Mutating a minibinder against a dual specificity protein phosphatase

A tyrosine on one of the target's helices stood out at this site, because two helices of the starting binder leaned on it at once. Beside it lay a patch of leucine, valine and cysteine, bordered by arginines and aspartates. The target was a dual specificity protein phosphatase from Characiphysae, possibly just one domain of it, and the binder had 71 residues.

Target sequence: MYSTTTTSPHHIPLRTVATNVKLLQQLRVTHILNAAEGDSYMHVNTGAEYYVDTGIIYHGVPANDMDYFNLSIYFEECADFIAQALAYKGDRGKVYVHCQKGYSRSATVVVAYLMLRHKLDVRAALATVREKREIGPNDGFLYQLCQLNDKLETEGKL

Starting binder: MRASEFFEKLERFARAAGDPETEELFRQFIRAYAYLGSDDTEETREELKRLAKRLADISGIELDIDEFFRQ

Predicted complex (target, then binder):
């Protein structure tokens, strides 16, 4: 189970929580996945060095929130990180998954994780995440999730 | 026809056509398809079938709507 203790993307910028180490430690976050690593206006400029000596384990992917950006090449590595985080120290890990807005990139990565590791089809995975927070993967990401769904069905993994 | 085969044919068709209306119709279909689990009613199922039928008609793809959705 991944942590859902992060703030709503519509009320507080998720980058504010991600860069506040004291708050992350108060929330007992052990792992952070930055789905928007980079230094542009659509990115959050952190990295492993930002969290050194904090006890927080970091993974970042340099995703752009654009219809034509291929986010799917990162689905497996992000799913591995989330799964490892949740199993950390006897299932006590708490992972914070974010992007700049928390609406598209991070949501897509979480949906893909549910499909890859919990065998939810794309409809069930999207519904599950939408129950917990407002999300809106861009149309390209939605198509990539549908492509992942078809691949998993063809491989007998759903 | 499997969903993947239809999606791939539609994507190729929409890209080749290159007009904004066809691309938007394809996006509407993908959204309706992906989010059906979040809002699954008779009305949303009929809208999804309507979008699939419209896309099949304008693209010339033969699709048995009832078989495709396996009510």
């Amino acid at each position: 189970m991944y942590s859902t203790t992060t703030t709503s993307p519509h009320h507080i910028p998720l980058r504010t929580v991600a860069t506040n180490v004291k708050l992350l430690q108060q929330l007992r976050v052990t792992h952070i996945l930055n789905a928007a690593e980079g230094d542009s206006y659509m990115h959050v400029n952190t990295g492993a060095e930002y969290y050194v000596d904090t006890g927080i384990i970091y993974h970042g992917v340099p995703a752009n929130d654009m219809d034509y950006f291929n986010l799917s090449i990162y689905f497996e590595e992000c799913a591995d990180f989330i799964a490892q985080a949740l199993a950390y120290k006897g299932d006590r890990g708490k992972v914070y998954v974010h992007c700049q807005k928390g609406y598209s990139r991070s949501a897509t990565v979480v949906v893909a994780y549910l499909m890859l590791r919990h065998k939810l089809d794309v409809r069930a995975a999207l519904a599950t995440v939408r129950e917990k927070r407002e999300i809106g993967p861009n149309d390209g990401f939605l198509y990539q999730l549908c492509q992942l769904n078809d691949k998993l069905e063809t491989e007998g993994k759903l | 026809m499997r969903a993947s085969e239809f999606f791939e044919k539609l994507e190729r068709f929409a890209r080749a056509a290159g007009d904004p209306e066809t691309e938007e119709l394809f996006r509407q279909f993908i959204r309706a398809y992906a989010y059906l689990g979040s809002d699954d009613t008779e009305e949303t199922r009929e809208e999804l079938k309507r979008l699939a039928k419209r896309l099949a008609d304008i693209s010339g793809i033969e699709l048995d709507i009832d078989e495709f959705f396996r009510q």

The binder's first helix met target Y143, the tyrosine in question, and D150. Its second helix ran across target R123, L126, R130, D139, L142 and Y143. Each design added two mutations to the parent sequence, meaning the best binder up to that point. However believable they look, all structures and binding effects here were computed, not measured.

The first design combined E8G and A34F. Binder E8 grazed target Y143, while A34 sat just within reach of target V122, R123, L126, L142 and C146. The pair made predicted binding much weaker. No reliable bound structure emerged. Phenylalanine may have been too large for the space, or glycine may have loosened the first helix.

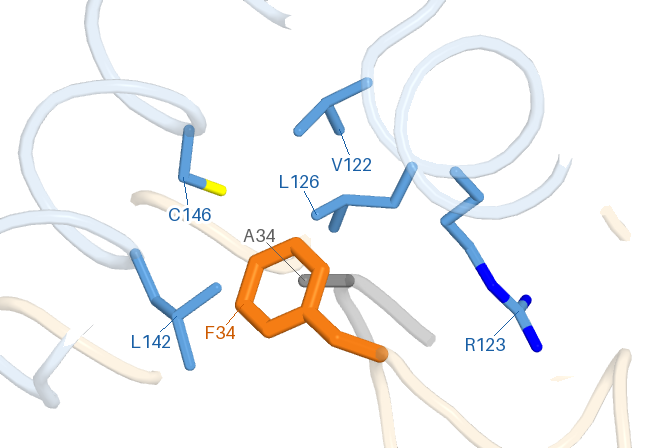
A34F beside target V122, R123, L126, L142 and C146, with the old side chain in gray, the new one in orange and target residues in blue. In every panel, a dashed line is a polar contact in that particular model; a bond that most other predictions lack is treated as absent in the text.

Next came F7M and K9R. Binder F7 only brushed target Y143 and C146, and K9 had no lasting contact. With these mutations, the binder was predicted to bind better, and both entered the parent sequence. M7 settled against target C146, perhaps because a flexible chain fitted where a rigid ring could not. R9 stayed off the interface, while binder R2 gained a salt bridge to target D150 and binder R31 packed against target D139.

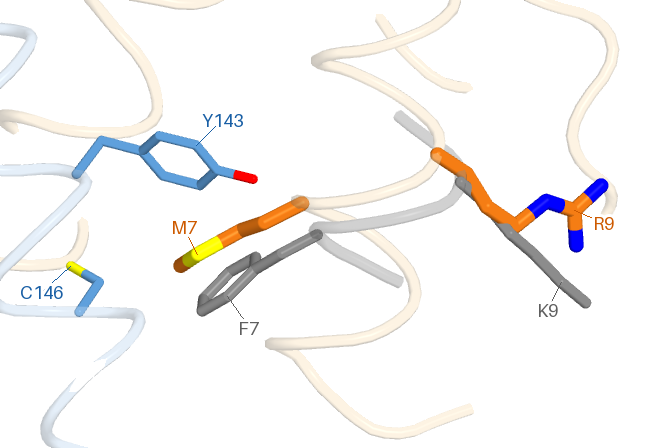
F7M and K9R, with target Y143 and C146.

S4Y and R31S changed a serine hydrogen-bonded to target D150 and an arginine salt-bridged to target D139. This variant's modelled engagement with the target faded sharply. Y4 still lay against D150 but made no hydrogen bond, and S31 merely skimmed target L142. Giving up both polar links probably explained the drop.

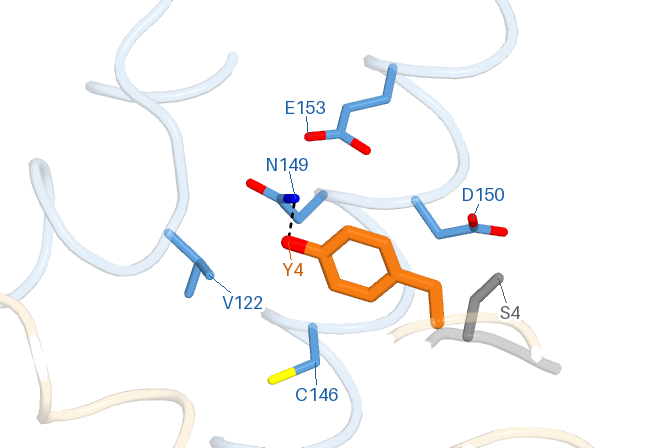
S4Y among target C146, N149, D150 and E153.

Y33I and L36F altered two residues resting on target R123, with Y33 also making a backbone hydrogen bond to it. The effect on this binder was a large fall in predicted affinity. The variant could not be placed with confidence, so no contacts were available to explain the loss.

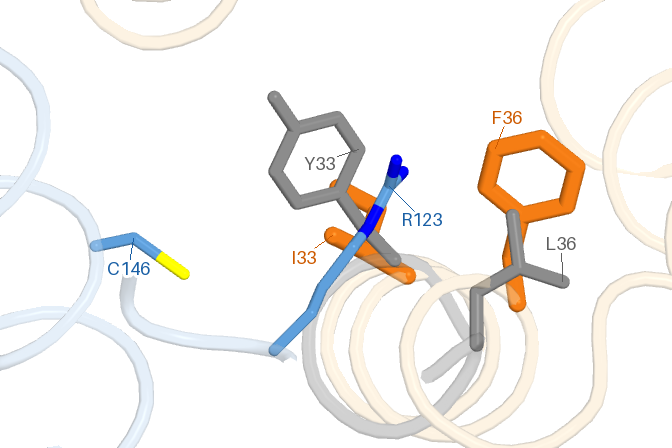
Y33I and L36F laid onto the parent's pose, near target R123 and C146.

E11V and R31K replaced a glutamate lying on target Y143 and the arginine paired with target D139. Together they made computed binding far weaker. V11 and K31 kept those partners, but binder R2 lost its bridge to target D150, and binder E8 came close to that same acid. Repulsion may have contributed, as may lysine's failure to pack against D139.

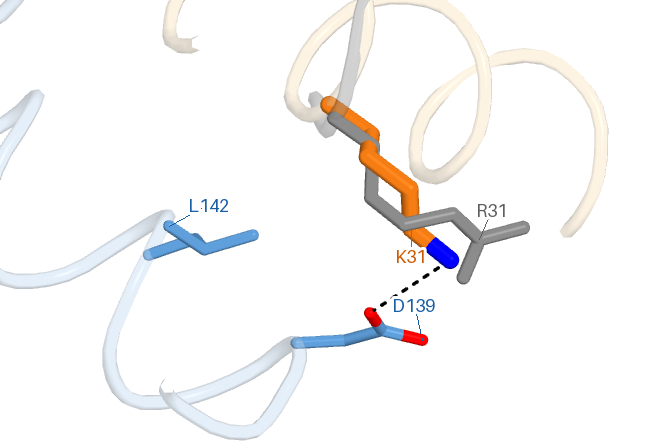
R31K with target D139 and L142.

F26Y and R27Q changed neighbours that leaned on target Y143 and D139, respectively. With both made, the binder was expected to bind much worse. No trustworthy pose was found, leaving it unclear whether the added hydroxyl or the lost charge mattered more.

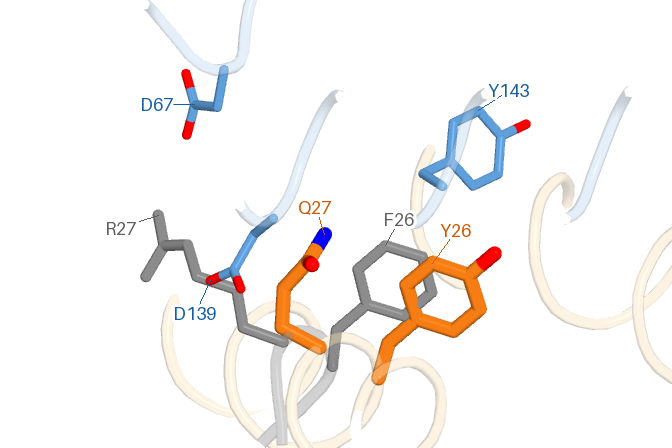
R27Q and F26Y, with target D67, D139 and Y143.

E8K and A34V returned to the glutamate at the fringe of target Y143 and the alanine hovering over the hydrophobic patch. Predicted engagement intensified, and both mutations joined the parent sequence. K8 formed a salt bridge with target D150, and V34 nestled against target V122, L126 and L142, although binder R31 lost its packing on target D139. Valine plausibly filled a hollow too roomy for alanine and too tight for phenylalanine, but the new charge pair could equally have supplied the gain.

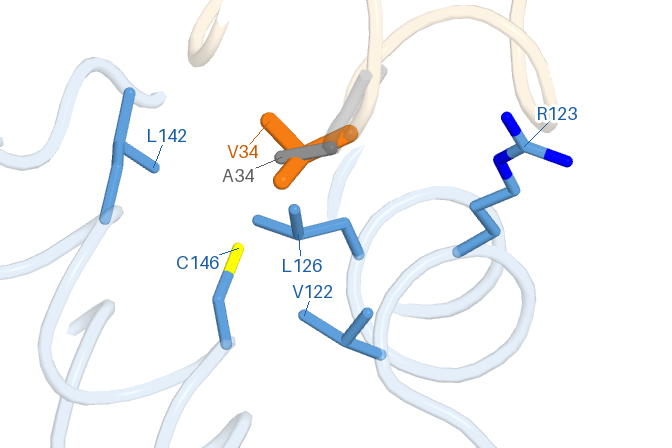
A34V among target V122, R123, L126, L142 and C146.

M7I and Y35W swapped the methionine on target C146 and the tyrosine spanning target L126, R130 and L142. They lowered predicted affinity greatly. I7 held no stable contact, W35 traded L142 for target I135 and P137, and binder R27 stopped packing on target D139. The branched residue may have lacked reach, while the larger ring seemed to need a different seat.

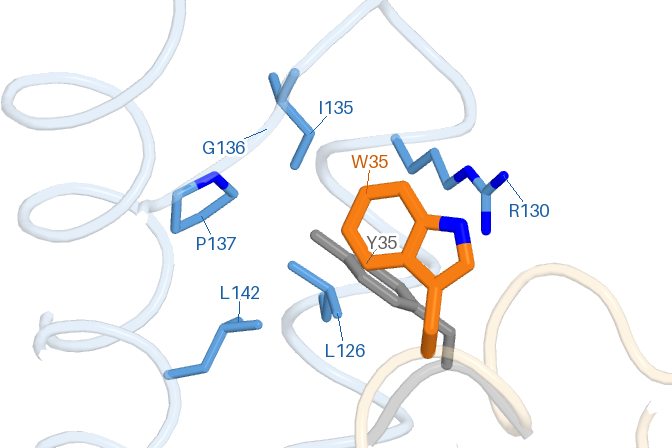
Y35W with target L126, R130, I135, P137 and L142.

E11K and Y35R put positive charges in place of the glutamate on target Y143 and that same tyrosine. Modelled binding became much weaker, with no dependable pose. An arginine at binder position 35 would plausibly have been a poor neighbour for target R130 and the leucines, though the charge reversal at 11 could also have hurt.

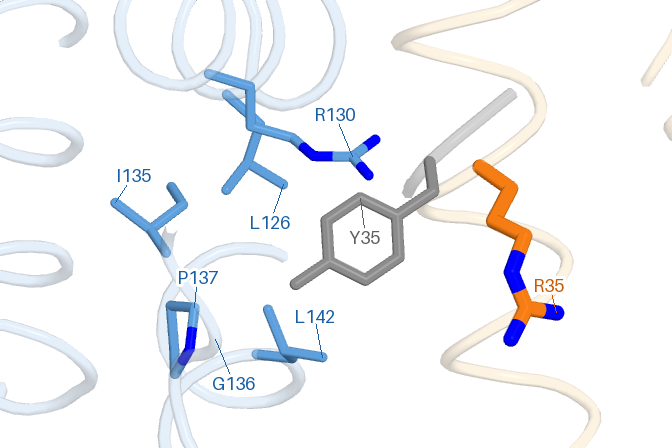
Y35R superimposed on the parent's pose, near target L126, R130 and L142.

R31Q and Y35H changed the binder's salt bridge partner for target D139 and its ring over target L126, R130 and L142. So mutated, the binder was predicted to bind far worse. Its position on the target was uncertain, but glutamine cannot form a salt bridge, and histidine offers less hydrophobic surface than tyrosine.

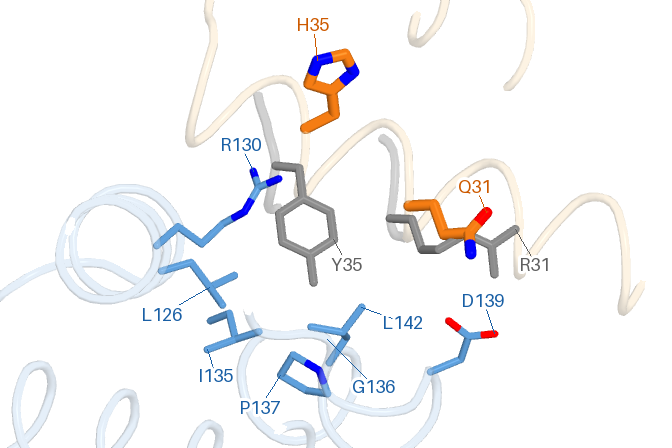
Y35H and R31Q laid onto the parent's pose, with target L126, R130, D139 and L142.

R2Q and R31K replaced a loop arginine that lightly touched target E153 and the arginine bridging to target D139. The variant's computed engagement fell steeply. Q2 made no regular contact, while K31 kept the bridge and lay against target L142. These contacts did not explain the loss, though both lysine designs hinted that charge alone was insufficient at binder position 31.

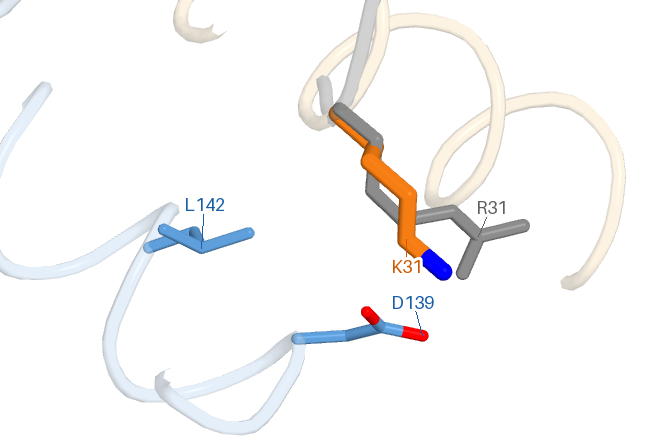
R31K beside target D139 and L142.

S4H and L36E altered the serine bonded to target D150 and the leucine against target R123. The result was lower predicted affinity. H4 touched target C146, N149 and D150 without the hydrogen bond, and E36 paired with R123. At target R130, binder D39 gained a salt bridge as binder S38 lost its packing. The new charge pairs apparently did not repay what was given up.

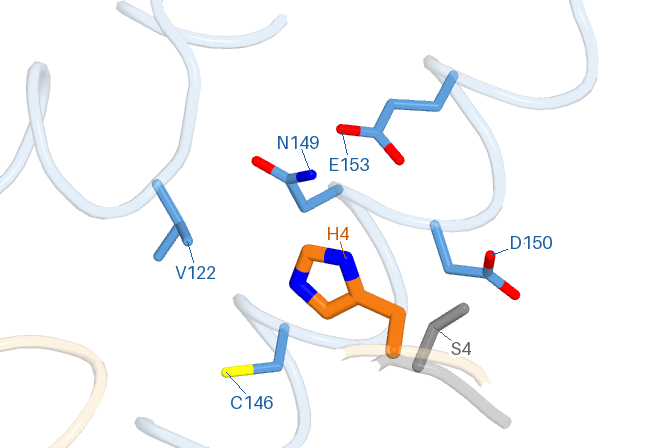
S4H with target C146, N149 and D150.

F26L and R27N changed the phenylalanine on target Y143 and an arginine by now salt-bridged to target D139. They made predicted binding little different, and the parent sequence was retained. L26 had no persistent contact, while N27 rested on D139 and hydrogen-bonded to it. Neither the ring nor that salt bridge looked essential.

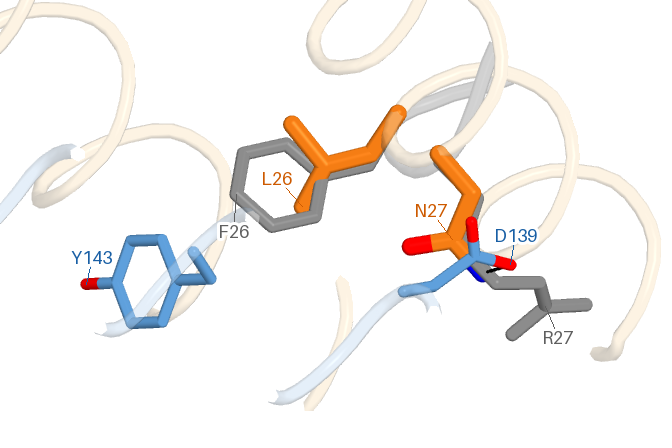
R27N and F26L, with target D139 and Y143.

I30R and L36D introduced charges where isoleucine had covered target L142, Y143 and C146 and leucine had met target R123. With these in place, the binder was expected to bind much worse. R30 hydrogen-bonded to the backbone of target D139 but left L142, D36 bridged to R123, and binder F26 came off Y143. Burying a charge in the hydrophobic centre likely cost more than the new polar contacts returned.

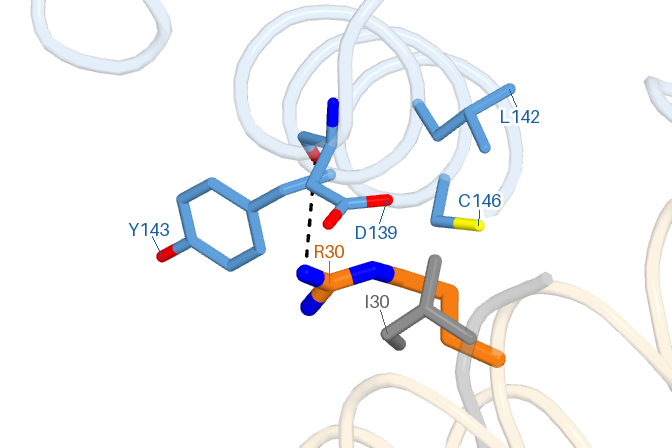
I30R among target D139, L142, Y143 and C146.

F26Q and Y33E exchanged the aromatic residues on target Y143 and R123 for polar ones. Modelled engagement dropped a long way, and no convincing complex formed. Since leucine had been tolerated at binder position 26, lost hydrophobicity there or the change at 33 seemed likelier causes than the missing phenyl ring itself.

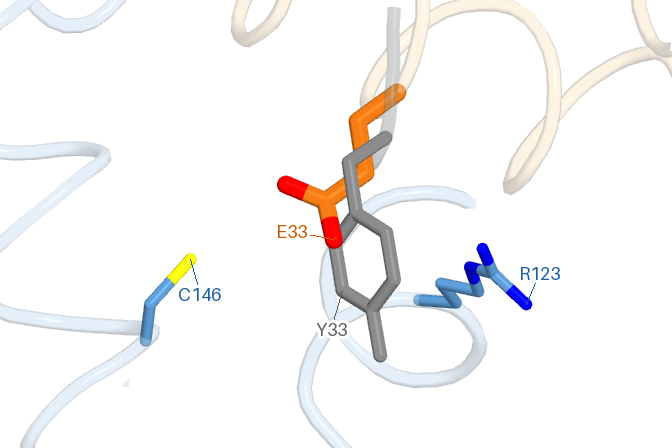
Y33E superimposed on the parent's pose, near target R123 and C146.

K8H and F26Y changed the lysine paired with target D150 and the phenylalanine against target Y143. They cut predicted affinity heavily. H8 hydrogen-bonded to Y143 instead of bridging to D150, Y26 hardly reached Y143, and binder I30 slipped off it. Binder R27 gained a bridge to target D67, which apparently could not offset the lost charge pair and looser packing.

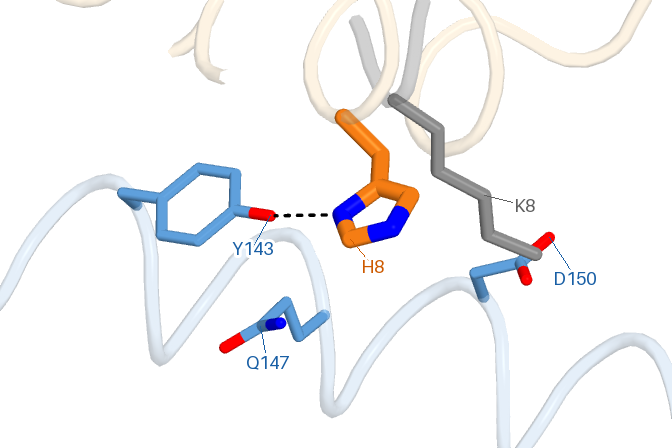
K8H with target Y143, Q147 and D150.

E11D and F68L shortened the acid lying on target Y143 and replaced a fourth-helix phenylalanine with no settled target contact. The pair made predicted binding stronger and was carried into the parent sequence. D11 stayed on Y143, and L68 made a backbone hydrogen bond to target R123. The smaller side chain may have let the fourth helix approach, but neither mutation was tested alone.

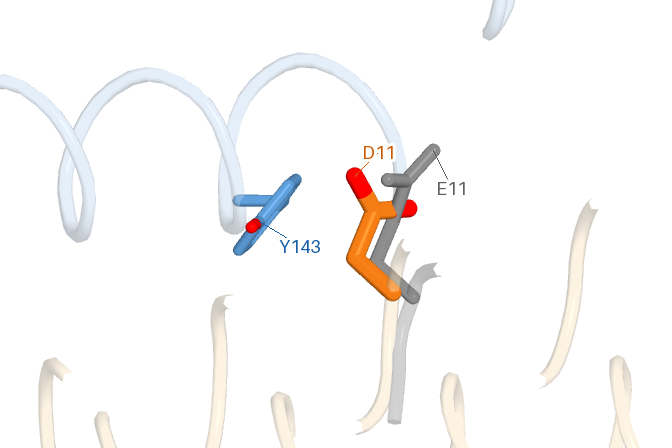
E11D beside target Y143.

R31Y and S38D replaced the arginine paired with target D139 and a serine hydrogen-bonded to target R130. With these changes, the binder was predicted to bind far worse. D38 bridged to R130 and touched target A127, whereas Y31 only grazed target L142. Losing the arginine's hold on D139 was the likelier cause.

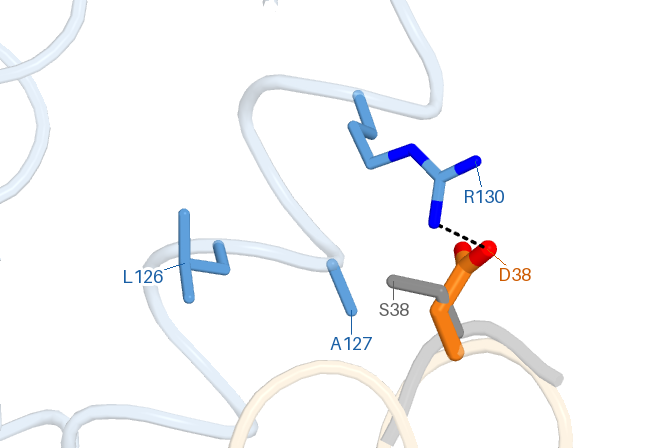
S38D with target L126, A127 and R130.

R27W and L48F changed the other arginine on target D139 and a third-helix leucine in glancing contact with target R123. Computed engagement remained about steady, so neither was kept. W27 lay across target D139 and Y143, and F48 had no consistent contact. Binder D11 gained a hydrogen bond to Y143, but binder L68 lost its bond to R123 and binder E23 approached the like-charged target D67. Gains and losses may have cancelled.

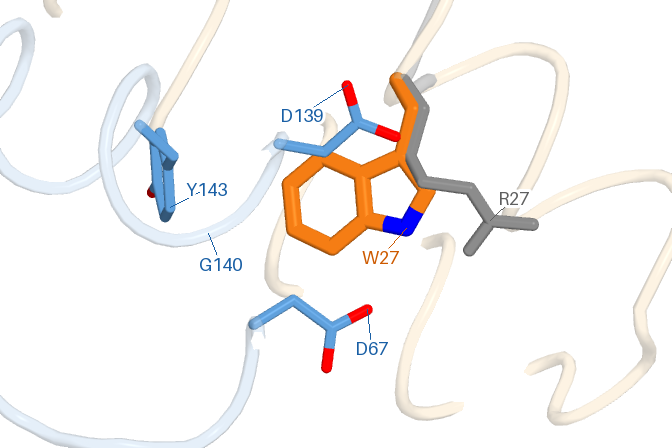
R27W among target D67, D139, G140 and Y143.

The best design overall carried F7M, E8K, K9R, E11D, A34V and F68L. It had a confidently modelled interface and was predicted to bind far better than the starting binder.

Final binder: MRASEFMKRLDRFARAAGDPETEELFRQFIRAYVYLGSDDTEETREELKRLAKRLADISGIELDIDELFRQ

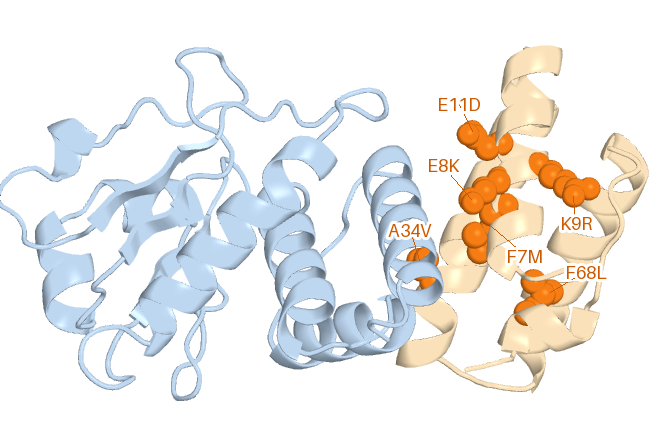
The whole final complex, with the target in pale blue, the binder in pale orange and side chains that differ from the start as orange spheres.

Because the mutations came in pairs, preferences at single positions remained inferences. The predictions favored a closely fitted hydrophobic centre: binder M7 on target C146, I30 on target L142 and Y143, and V34 and Y35 over target L126 and L142. Around it, they favored binder S4 and K8 for target D150, a short acid at 11 against target Y143, Y33 and L36 on target R123 with the backbone of L68 nearby, and R31 for target D139. Every design that replaced R31 fared far worse, even with lysine. Binder position 27 was more forgiving, accepting asparagine or tryptophan, and position 26 accepted phenylalanine or leucine.

The predictions went against designs with a bulky ring at binder position 4 or 34, a polar group at 26, a charge at 30, or any of the substitutes tried for Y33, Y35 and L36. Acids that formed new salt bridges to target R123 or R130 never made up for the contacts lost alongside them.